Interviewer: The target is a protein adenylyltransferase from Halorubrum, possibly one domain of it: MGSLTPKLEQEYPISELSIFGSYARGEQESDSDLDILVAFDKPVTLFDLVRLENELAEELGIEVNLVTKDSLKPRIETRVRDELVTV

The starting binder is an antibody Fv: VH: QVQLQQSGPGLVKPSQTLSLTCGISGDSISNEYSYWNWLRQSPSRGLEWLGRTYYSQRWSNDYAVSMKSRITINPDTSRNQFSLQLNSVTPEDTAVYYCARLLYIYDGRLHFSFDVWGRGTLVTVSS VL: QSVLTQPPSASGTPGQRVTISCSGSSSNIGGRQVNWYQQVPGKPPKLLIYYINRRPSGVSDRFSGSKSGTSASLAISGLQSEDEADYYCEALDNNTMLMVFGGGTKLTVL

Backbone model:
Amino acid sequence: MGSLTPKLEQEYPISELSIFGSYARGEQESDSDLDILVAFDKPVTLFDLVRLENELAEELGIEVNLVTKDSLKPRIETRVRDELVTV
Amino acid sequence: QVQLQQSGPGLVKPSQTLSLTCGISGDSISNEYSYWNWLRQSPSRGLEWLGRTYYSQRWSNDYAVSMKSRITINPDTSRNQFSLQLNSVTPEDTAVYYCARLLYIYDGRLHFSFDVWGRGTLVTVSS
Amino acid sequence: QSVLTQPPSASGTPGQRVTISCSGSSSNIGGRQVNWYQQVPGKPPKLLIYYINRRPSGVSDRFSGSKSGTSASLAISGLQSEDEADYYCEALDNNTMLMVFGGGTKLTVL
């Protein structure tokens, strides 16, 4: 759903962004969160994840749920992989 | 199941260094989802965050701006504990000091909360 | 001088619903999370509500949280005498990634 700004790509070592959940299925409502799976080229802190999530939400004007592969449980990970829409 | 055990003296003279230790059971101090904090509480200031130490690829510290010149928090991985040193204390540093774990929780959203607290140590700064 | 503003006291009678407010700014309450802690006299704080409105295991559903704009609210329904405690709000500052607290609210059950 749109590309990253140059600022975000310079501040974070992002290697991949994908959308999943209701937005990926076209089932979103006005109060739906945008679910984003992110991957990084280099290690980041948990505070970096929170900061990136907040910056994405500000840019997009909707609530964002930012998740990494390492934070997904195996059962949820399978479902998420079936829905991914690369950004 | 995670528990924090505080130790250290309850009385410190003005201009000396306040030293406290927090032992960890049920978790590792090197756990990258756990951030290790010191806080304090007094009637005049309420609950006040002092600083933290944490491991993410390397050890890092963050300190409250008001405390930066006087505070040191150190991990001790061999003993699975972390310490607080506060230099040049005055009676205004009299408080109950707490150690606490700030835990990353993912249950549909990424967030942080202080989910485990030590029992508290009253430290009185007095001649 | 706390970063987040709470009323210093609140009161209610058993069975009532009371609310405790927490005001901040766009950089903290206006961000993504607000936590609440209950502190019974003589004990350390205890996590009561996390991530705006979620309850840890063992916390009664009489406690609920909400957030709107730069303000957050803790609600306690069916007030009981054991709810008499101090309540603190807490948020992550989105600019510094440091934790900031409210000044606390002393709840009295009449």

Where do they meet?

Designer: Mainly on a target helix. Its hydrophobic Leu46, Phe47 and Val50 meet heavy-chain aromatics and light Met97, while its Glu53 and Asn54 pair with light Arg32 and light Asn94. Nearby, heavy Arg109 forms salt bridges with target Asp33 and Glu63. Residues marked heavy or light are the antibody's, numbered sequentially along each chain. All structures and outcomes here are computed predictions, untested by experiment.

Interviewer: Any binding benefit from heavy p.Tyr35Phe?

Designer: No predicted benefit, no harm. Either ring at this CDR-H1 position rests against target Leu46 and Phe47, so the hydroxyl seems dispensable. The starting sequence remains the working design.

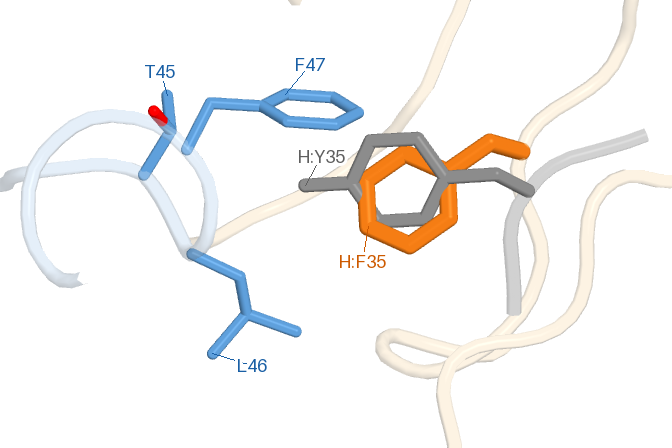
Heavy p.Tyr35Phe, with the old side chain gray, the new one orange, and target Thr45, Leu46 and Phe47 blue. Here and below, any dashes link polar atoms that lie close in one sampled model; the discussion ignores those that don't recur across predictions.

Interviewer: How would you describe the impact of light p.Asn94Glu on binding?

Designer: Positive, the predictions say, so it enters the working design. Glutamate preserves this CDR-L3 position's hydrogen bond to target Asn54, and light Arg32 gains one to the same residue. Heavy Arg109, however, loses its links to target Asp33 and the Val64 backbone. Better polar pairing around target Asn54 may outweigh those losses.

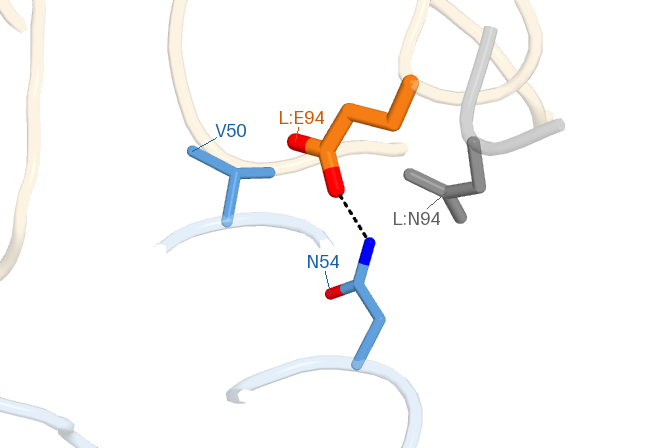
Light p.Asn94Glu beside target Val50 and Asn54.

Interviewer: Say whether heavy p.Tyr35Arg + p.Arg52Lys + p.Tyr104Phe + p.Tyr106Phe raises binding.

Designer: It doesn't; it sharply lowers predicted binding, and the mutant is dropped. The original residues cover target Leu46, Phe47 and Val67, and heavy Tyr35 also hydrogen-bonds to the target Leu46 backbone. The mutant cannot be placed reliably. Putting arginine's charge against a hydrophobic patch could be costly, but no single replacement can be blamed.

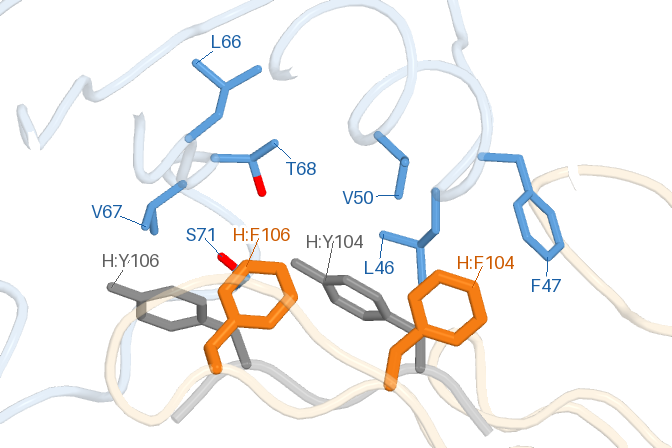
Heavy p.Tyr104Phe + p.Tyr106Phe among target residues including Leu46, Phe47 and Val67.

Interviewer: Is the interaction likely to be reinforced by heavy p.Ser56Met?

Designer: No, it is predicted to stay as is. In CDR-H2, serine hydrogen-bonds to the target Val44 backbone and touches target Thr45. Methionine instead lies along target Pro43, Val44 and Thr45, while light Glu94 picks up target Val50. Added packing may just offset the lost bond. Serine stays.

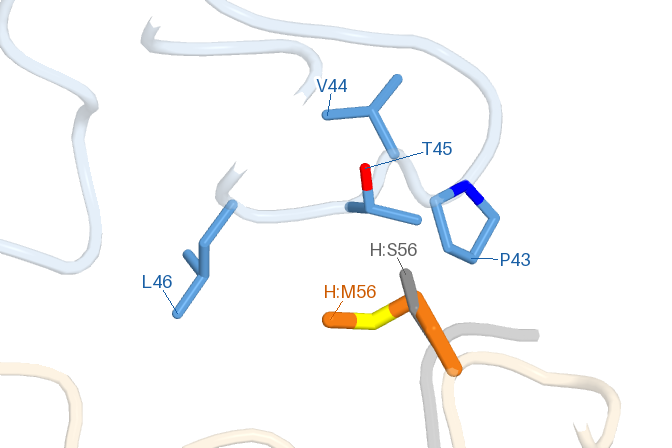
Heavy p.Ser56Met with target Pro43, Val44, Thr45 and Leu46.

Interviewer: Any binding benefit from light p.Arg32Phe?

Designer: None. It's a predicted liability. This CDR-L1 arginine leans on target Val50, forms a salt bridge with target Glu53 and hydrogen-bonds to target Asn54. The mutant's pose is uncertain, but phenylalanine can supply neither polar interaction, a plausible reason for the decline. Arginine is retained.

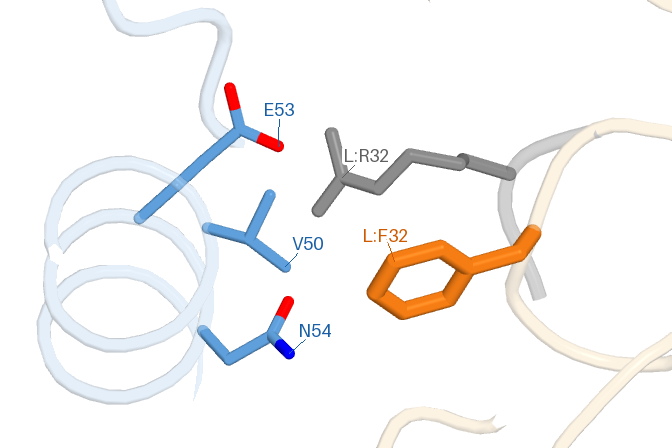
Light p.Arg32Phe laid onto the earlier design's pose, with target Val50, Glu53 and Asn54.

Interviewer: How would you describe the impact of heavy p.Arg52Lys alone?

Designer: Negative, by prediction, so it is set aside. The CDR-H2 arginine lies against target Phe47, whereas the lysine mutant has no dependable structure to inspect. Since both are positive, charge seems insufficient; arginine's flat guanidinium group may suit the aromatic ring better.

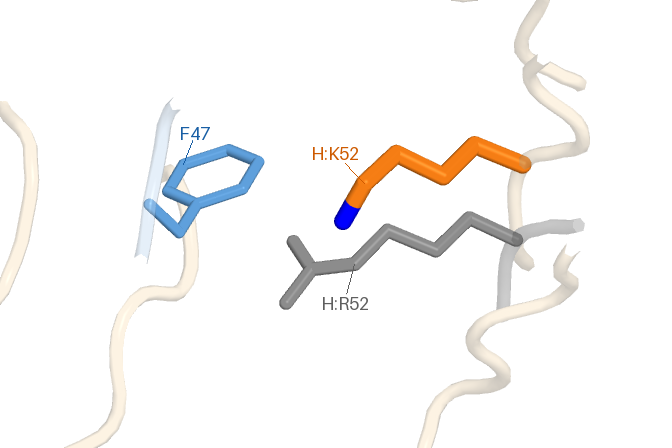
Heavy p.Arg52Lys beside target Phe47.

Interviewer: Say whether heavy p.Tyr35Phe raises binding now that light Glu94 is present.

Designer: It doesn't; modelled binding is flat. Phenylalanine gives up the hydrogen bond to the target Leu46 backbone but still covers target Leu46 and Phe47, and heavy Tyr54 gains contact with the latter. The ring again appears to matter more than its hydroxyl. The working design keeps tyrosine.

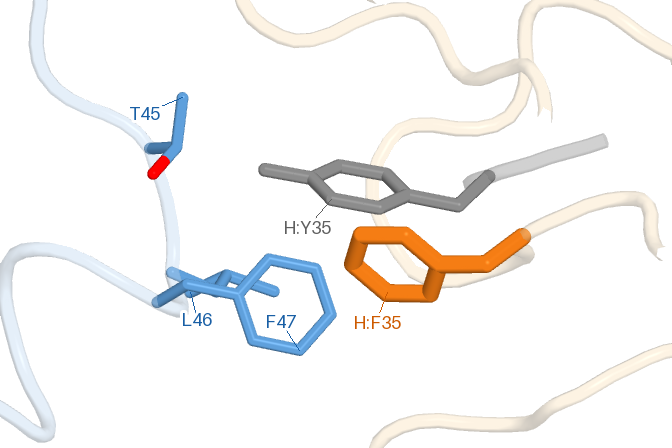
Heavy p.Tyr35Phe with target Thr45, Leu46 and Phe47.

Interviewer: Is the interaction likely to be reinforced by heavy p.Tyr104Phe alone?

Designer: Yes, reinforcement is predicted, and it is carried forward. In CDR-H3, tyrosine contacts target Leu46, while phenylalanine also reaches target Phe47, as does heavy Leu102. Heavy Leu110 and Phe112 give up some packing. The less polar ring may settle better into this hydrophobic patch. This replacement also appears in the earlier combined mutant, so a poor combination can hide a useful change.

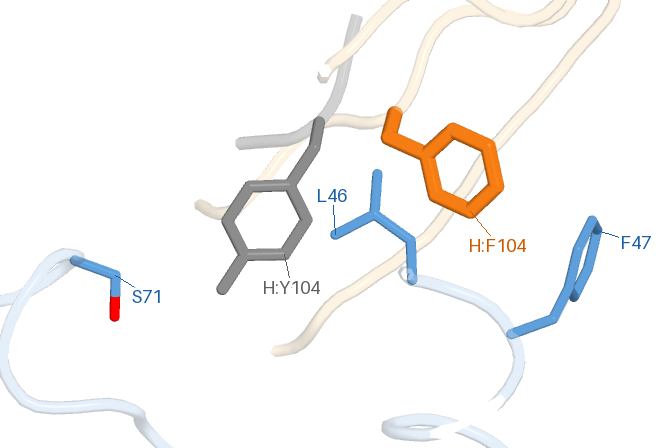
Heavy p.Tyr104Phe with target Leu46, Phe47 and Ser71.

Interviewer: Any binding benefit from heavy p.Tyr35Met?

Designer: None. It's a modelled liability and is discarded. Methionine still touches target Phe47 but loses both the packing and the backbone hydrogen bond at target Leu46. Heavy Leu102 and Phe104 also lose target Phe47, although heavy Leu110 regains some contact. A flexible hydrophobic chain seems a poor substitute for a ring.

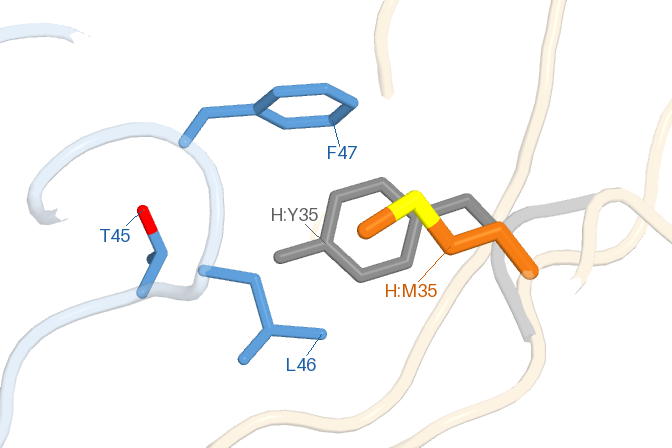
Heavy p.Tyr35Met with target Thr45, Leu46 and Phe47.

Interviewer: How would you describe the impact of heavy p.Tyr35Asp?

Designer: Negative, as modelled, so tyrosine stays. Aspartate likewise keeps target Phe47 and loses target Leu46. Heavy Tyr54 gains contact with target Phe47, but heavy Leu102 and Phe112 come away from it. A short, charged side chain probably covers this greasy surface poorly.

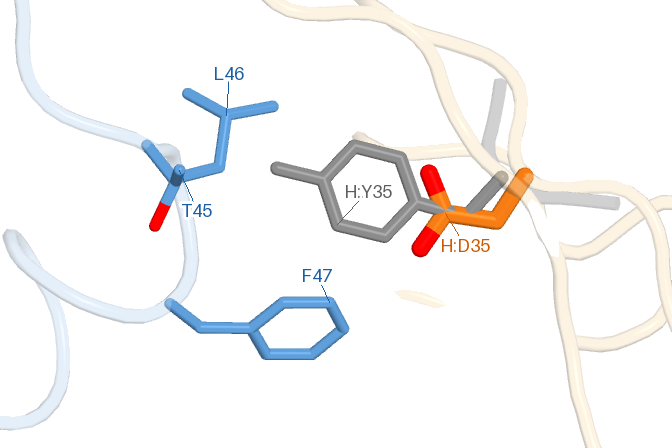
Heavy p.Tyr35Asp with target Thr45, Leu46 and Phe47.

Interviewer: Say whether heavy p.Ser56Arg + heavy p.Phe112Pro + light p.Arg32Lys + light p.Met97Ile raises binding.

Designer: It doesn't; it lowers predicted binding, and none is kept. Heavy Arg56 preserves the bond to the target Val44 backbone and adds packing. But heavy Pro112, in CDR-H3, only grazes target Phe47 and Val50, which phenylalanine covers. Light Lys32 lacks the salt bridge to target Glu53, and light Ile97 loses target Val50. These losses plausibly outweigh the gains, though their separate costs are unknown.

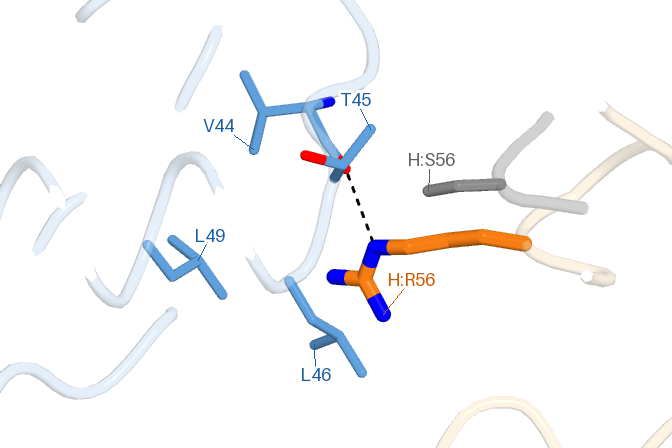
Heavy p.Ser56Arg with target Val44, Thr45, Leu46 and Leu49.

Interviewer: Is the interaction likely to be reinforced by heavy p.Tyr35Phe + heavy p.Leu102Asn + heavy p.Arg109Asn + light p.Met97Val?

Designer: No, it is predicted to be badly undermined, so the working design stands. There, heavy Tyr35, heavy Leu102 and light Met97 all contact target Phe47, and heavy Arg109 pairs with target Glu53 and Glu63. No trustworthy arrangement emerges for the mutant. As heavy p.Tyr35Phe alone is neutral in earlier backgrounds, suspicion falls on the others, which remove hydrophobic surface and a positive charge.

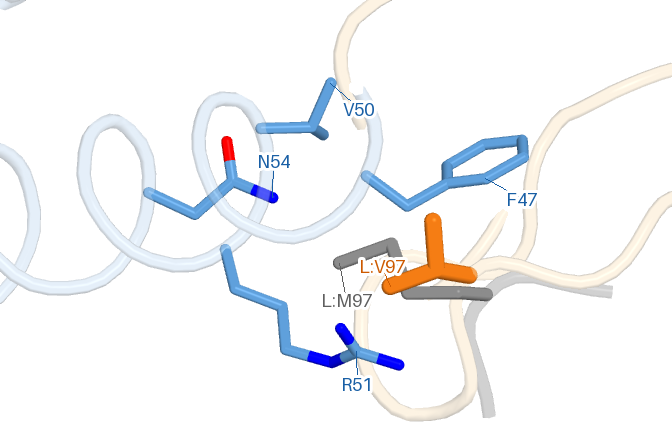
Light p.Met97Val laid onto the earlier design's pose, with target Phe47, Val50, Arg51 and Asn54.

Interviewer: Any binding benefit from heavy p.Tyr54Ser?

Designer: Yes, a predicted benefit, and it joins the working design. The CDR-H2 tyrosine rests on target Thr45, while the much smaller serine makes no lasting contact with the target. The contacts don't explain this gain.

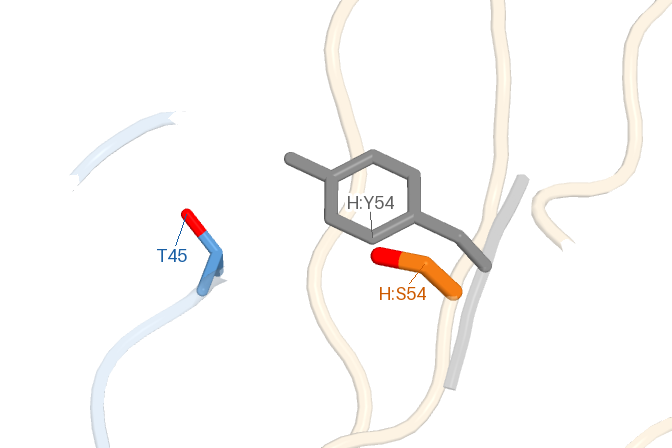
Heavy p.Tyr54Ser beside target Thr45.

Interviewer: How would you describe the impact of heavy p.Tyr55Val + heavy p.Ile105Val + heavy p.Tyr106Ser + light p.Met97Gln?

Designer: Positive, by prediction, and all are carried forward. Heavy positions 55 and 105 have no consistent target contact before or after, and heavy 106 only skims the target either way. In CDR-L3, light Gln97 keeps target Phe47 and trades methionine's contacts with target Val50 and Arg51 for hydrogen bonds to target Thr45 and Asp48.

The antibody also shifts: heavy Phe104 reaches target Val50 and heavy Leu110 reaches target Leu49, while heavy Tyr35 and Ser56 lose their bonds to the target backbone. Glutamine's amide may suit the patch's polar rim, but its contribution isn't isolated.

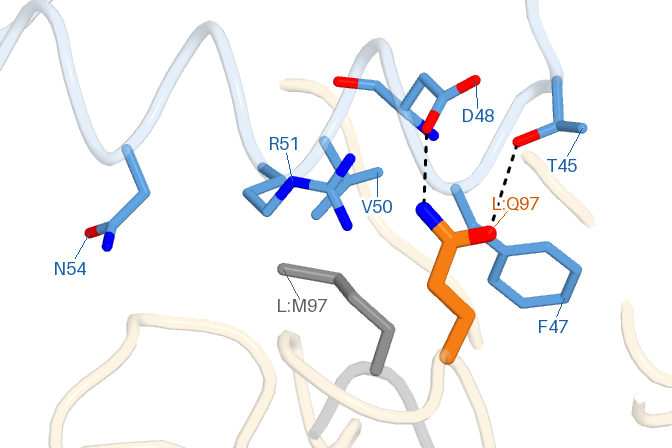
Light p.Met97Gln among target residues including Thr45, Phe47 and Asp48.

Interviewer: Say whether heavy p.Gly108Thr raises binding.

Designer: It doesn't; it lowers computed binding, so glycine stays. This CDR-H3 glycine brushes target Asp33, Val64 and Asn65, and threonine makes similarly faint contact with target Glu53 and Asn65. That explains little. Perhaps the loop needs a backbone shape that a branched residue resists.

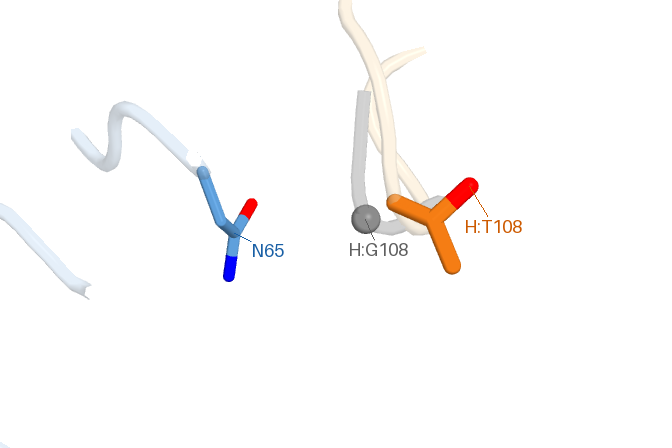
Heavy p.Gly108Thr beside target Asn65.

Interviewer: Which design comes out best overall?

Designer: The one carrying heavy p.Tyr54Ser + p.Tyr55Val + p.Tyr104Phe + p.Ile105Val + p.Tyr106Ser and light p.Asn94Glu + p.Met97Gln. Its predicted binding is far better than the starting design's, with moderate confidence in the interface. Its sequence is: VH: QVQLQQSGPGLVKPSQTLSLTCGISGDSISNEYSYWNWLRQSPSRGLEWLGRTSVSQRWSNDYAVSMKSRITINPDTSRNQFSLQLNSVTPEDTAVYYCARLLFVSDGRLHFSFDVWGRGTLVTVSS VL: QSVLTQPPSASGTPGQRVTISCSGSSSNIGGRQVNWYQQVPGKPPKLLIYYINRRPSGVSDRFSGSKSGTSASLAISGLQSEDEADYYCEALDENTQLMVFGGGTKLTVL

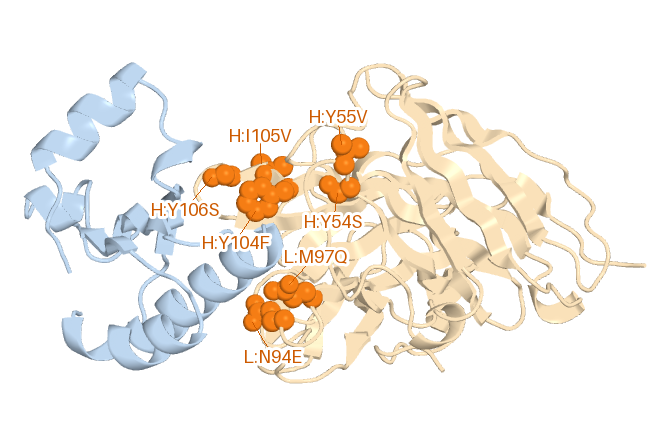
The whole final complex, with the target pale blue, the binder pale orange and side chains that differ from the start as orange spheres.

Interviewer: What does this target want from a binder?

Designer: The predictions favor broad cover over target Leu46, Phe47 and Val50: an aromatic ring at heavy 35, arginine at heavy 52 and phenylalanine at heavy 104. Heavy Leu102, Leu110 and Phe112 complete that packing, though no mutant isolates their roles.

Around this core, they favor polar partners. Light Glu94 hydrogen-bonds to target Asn54, and light Gln97 to target Thr45 and Asp48. Arginines meet the acidic residues: in the final model, heavy Arg109 pairs with target Asp33 and Glu63, and light Arg32 with target Glu58 and Glu63. Small residues are preferred at heavy 54 and 108.

They argue against methionine or aspartate at heavy 35, lysine at heavy 52, threonine at heavy 108 and phenylalanine at light 32, and against combinations that strip away both core packing and salt bridges.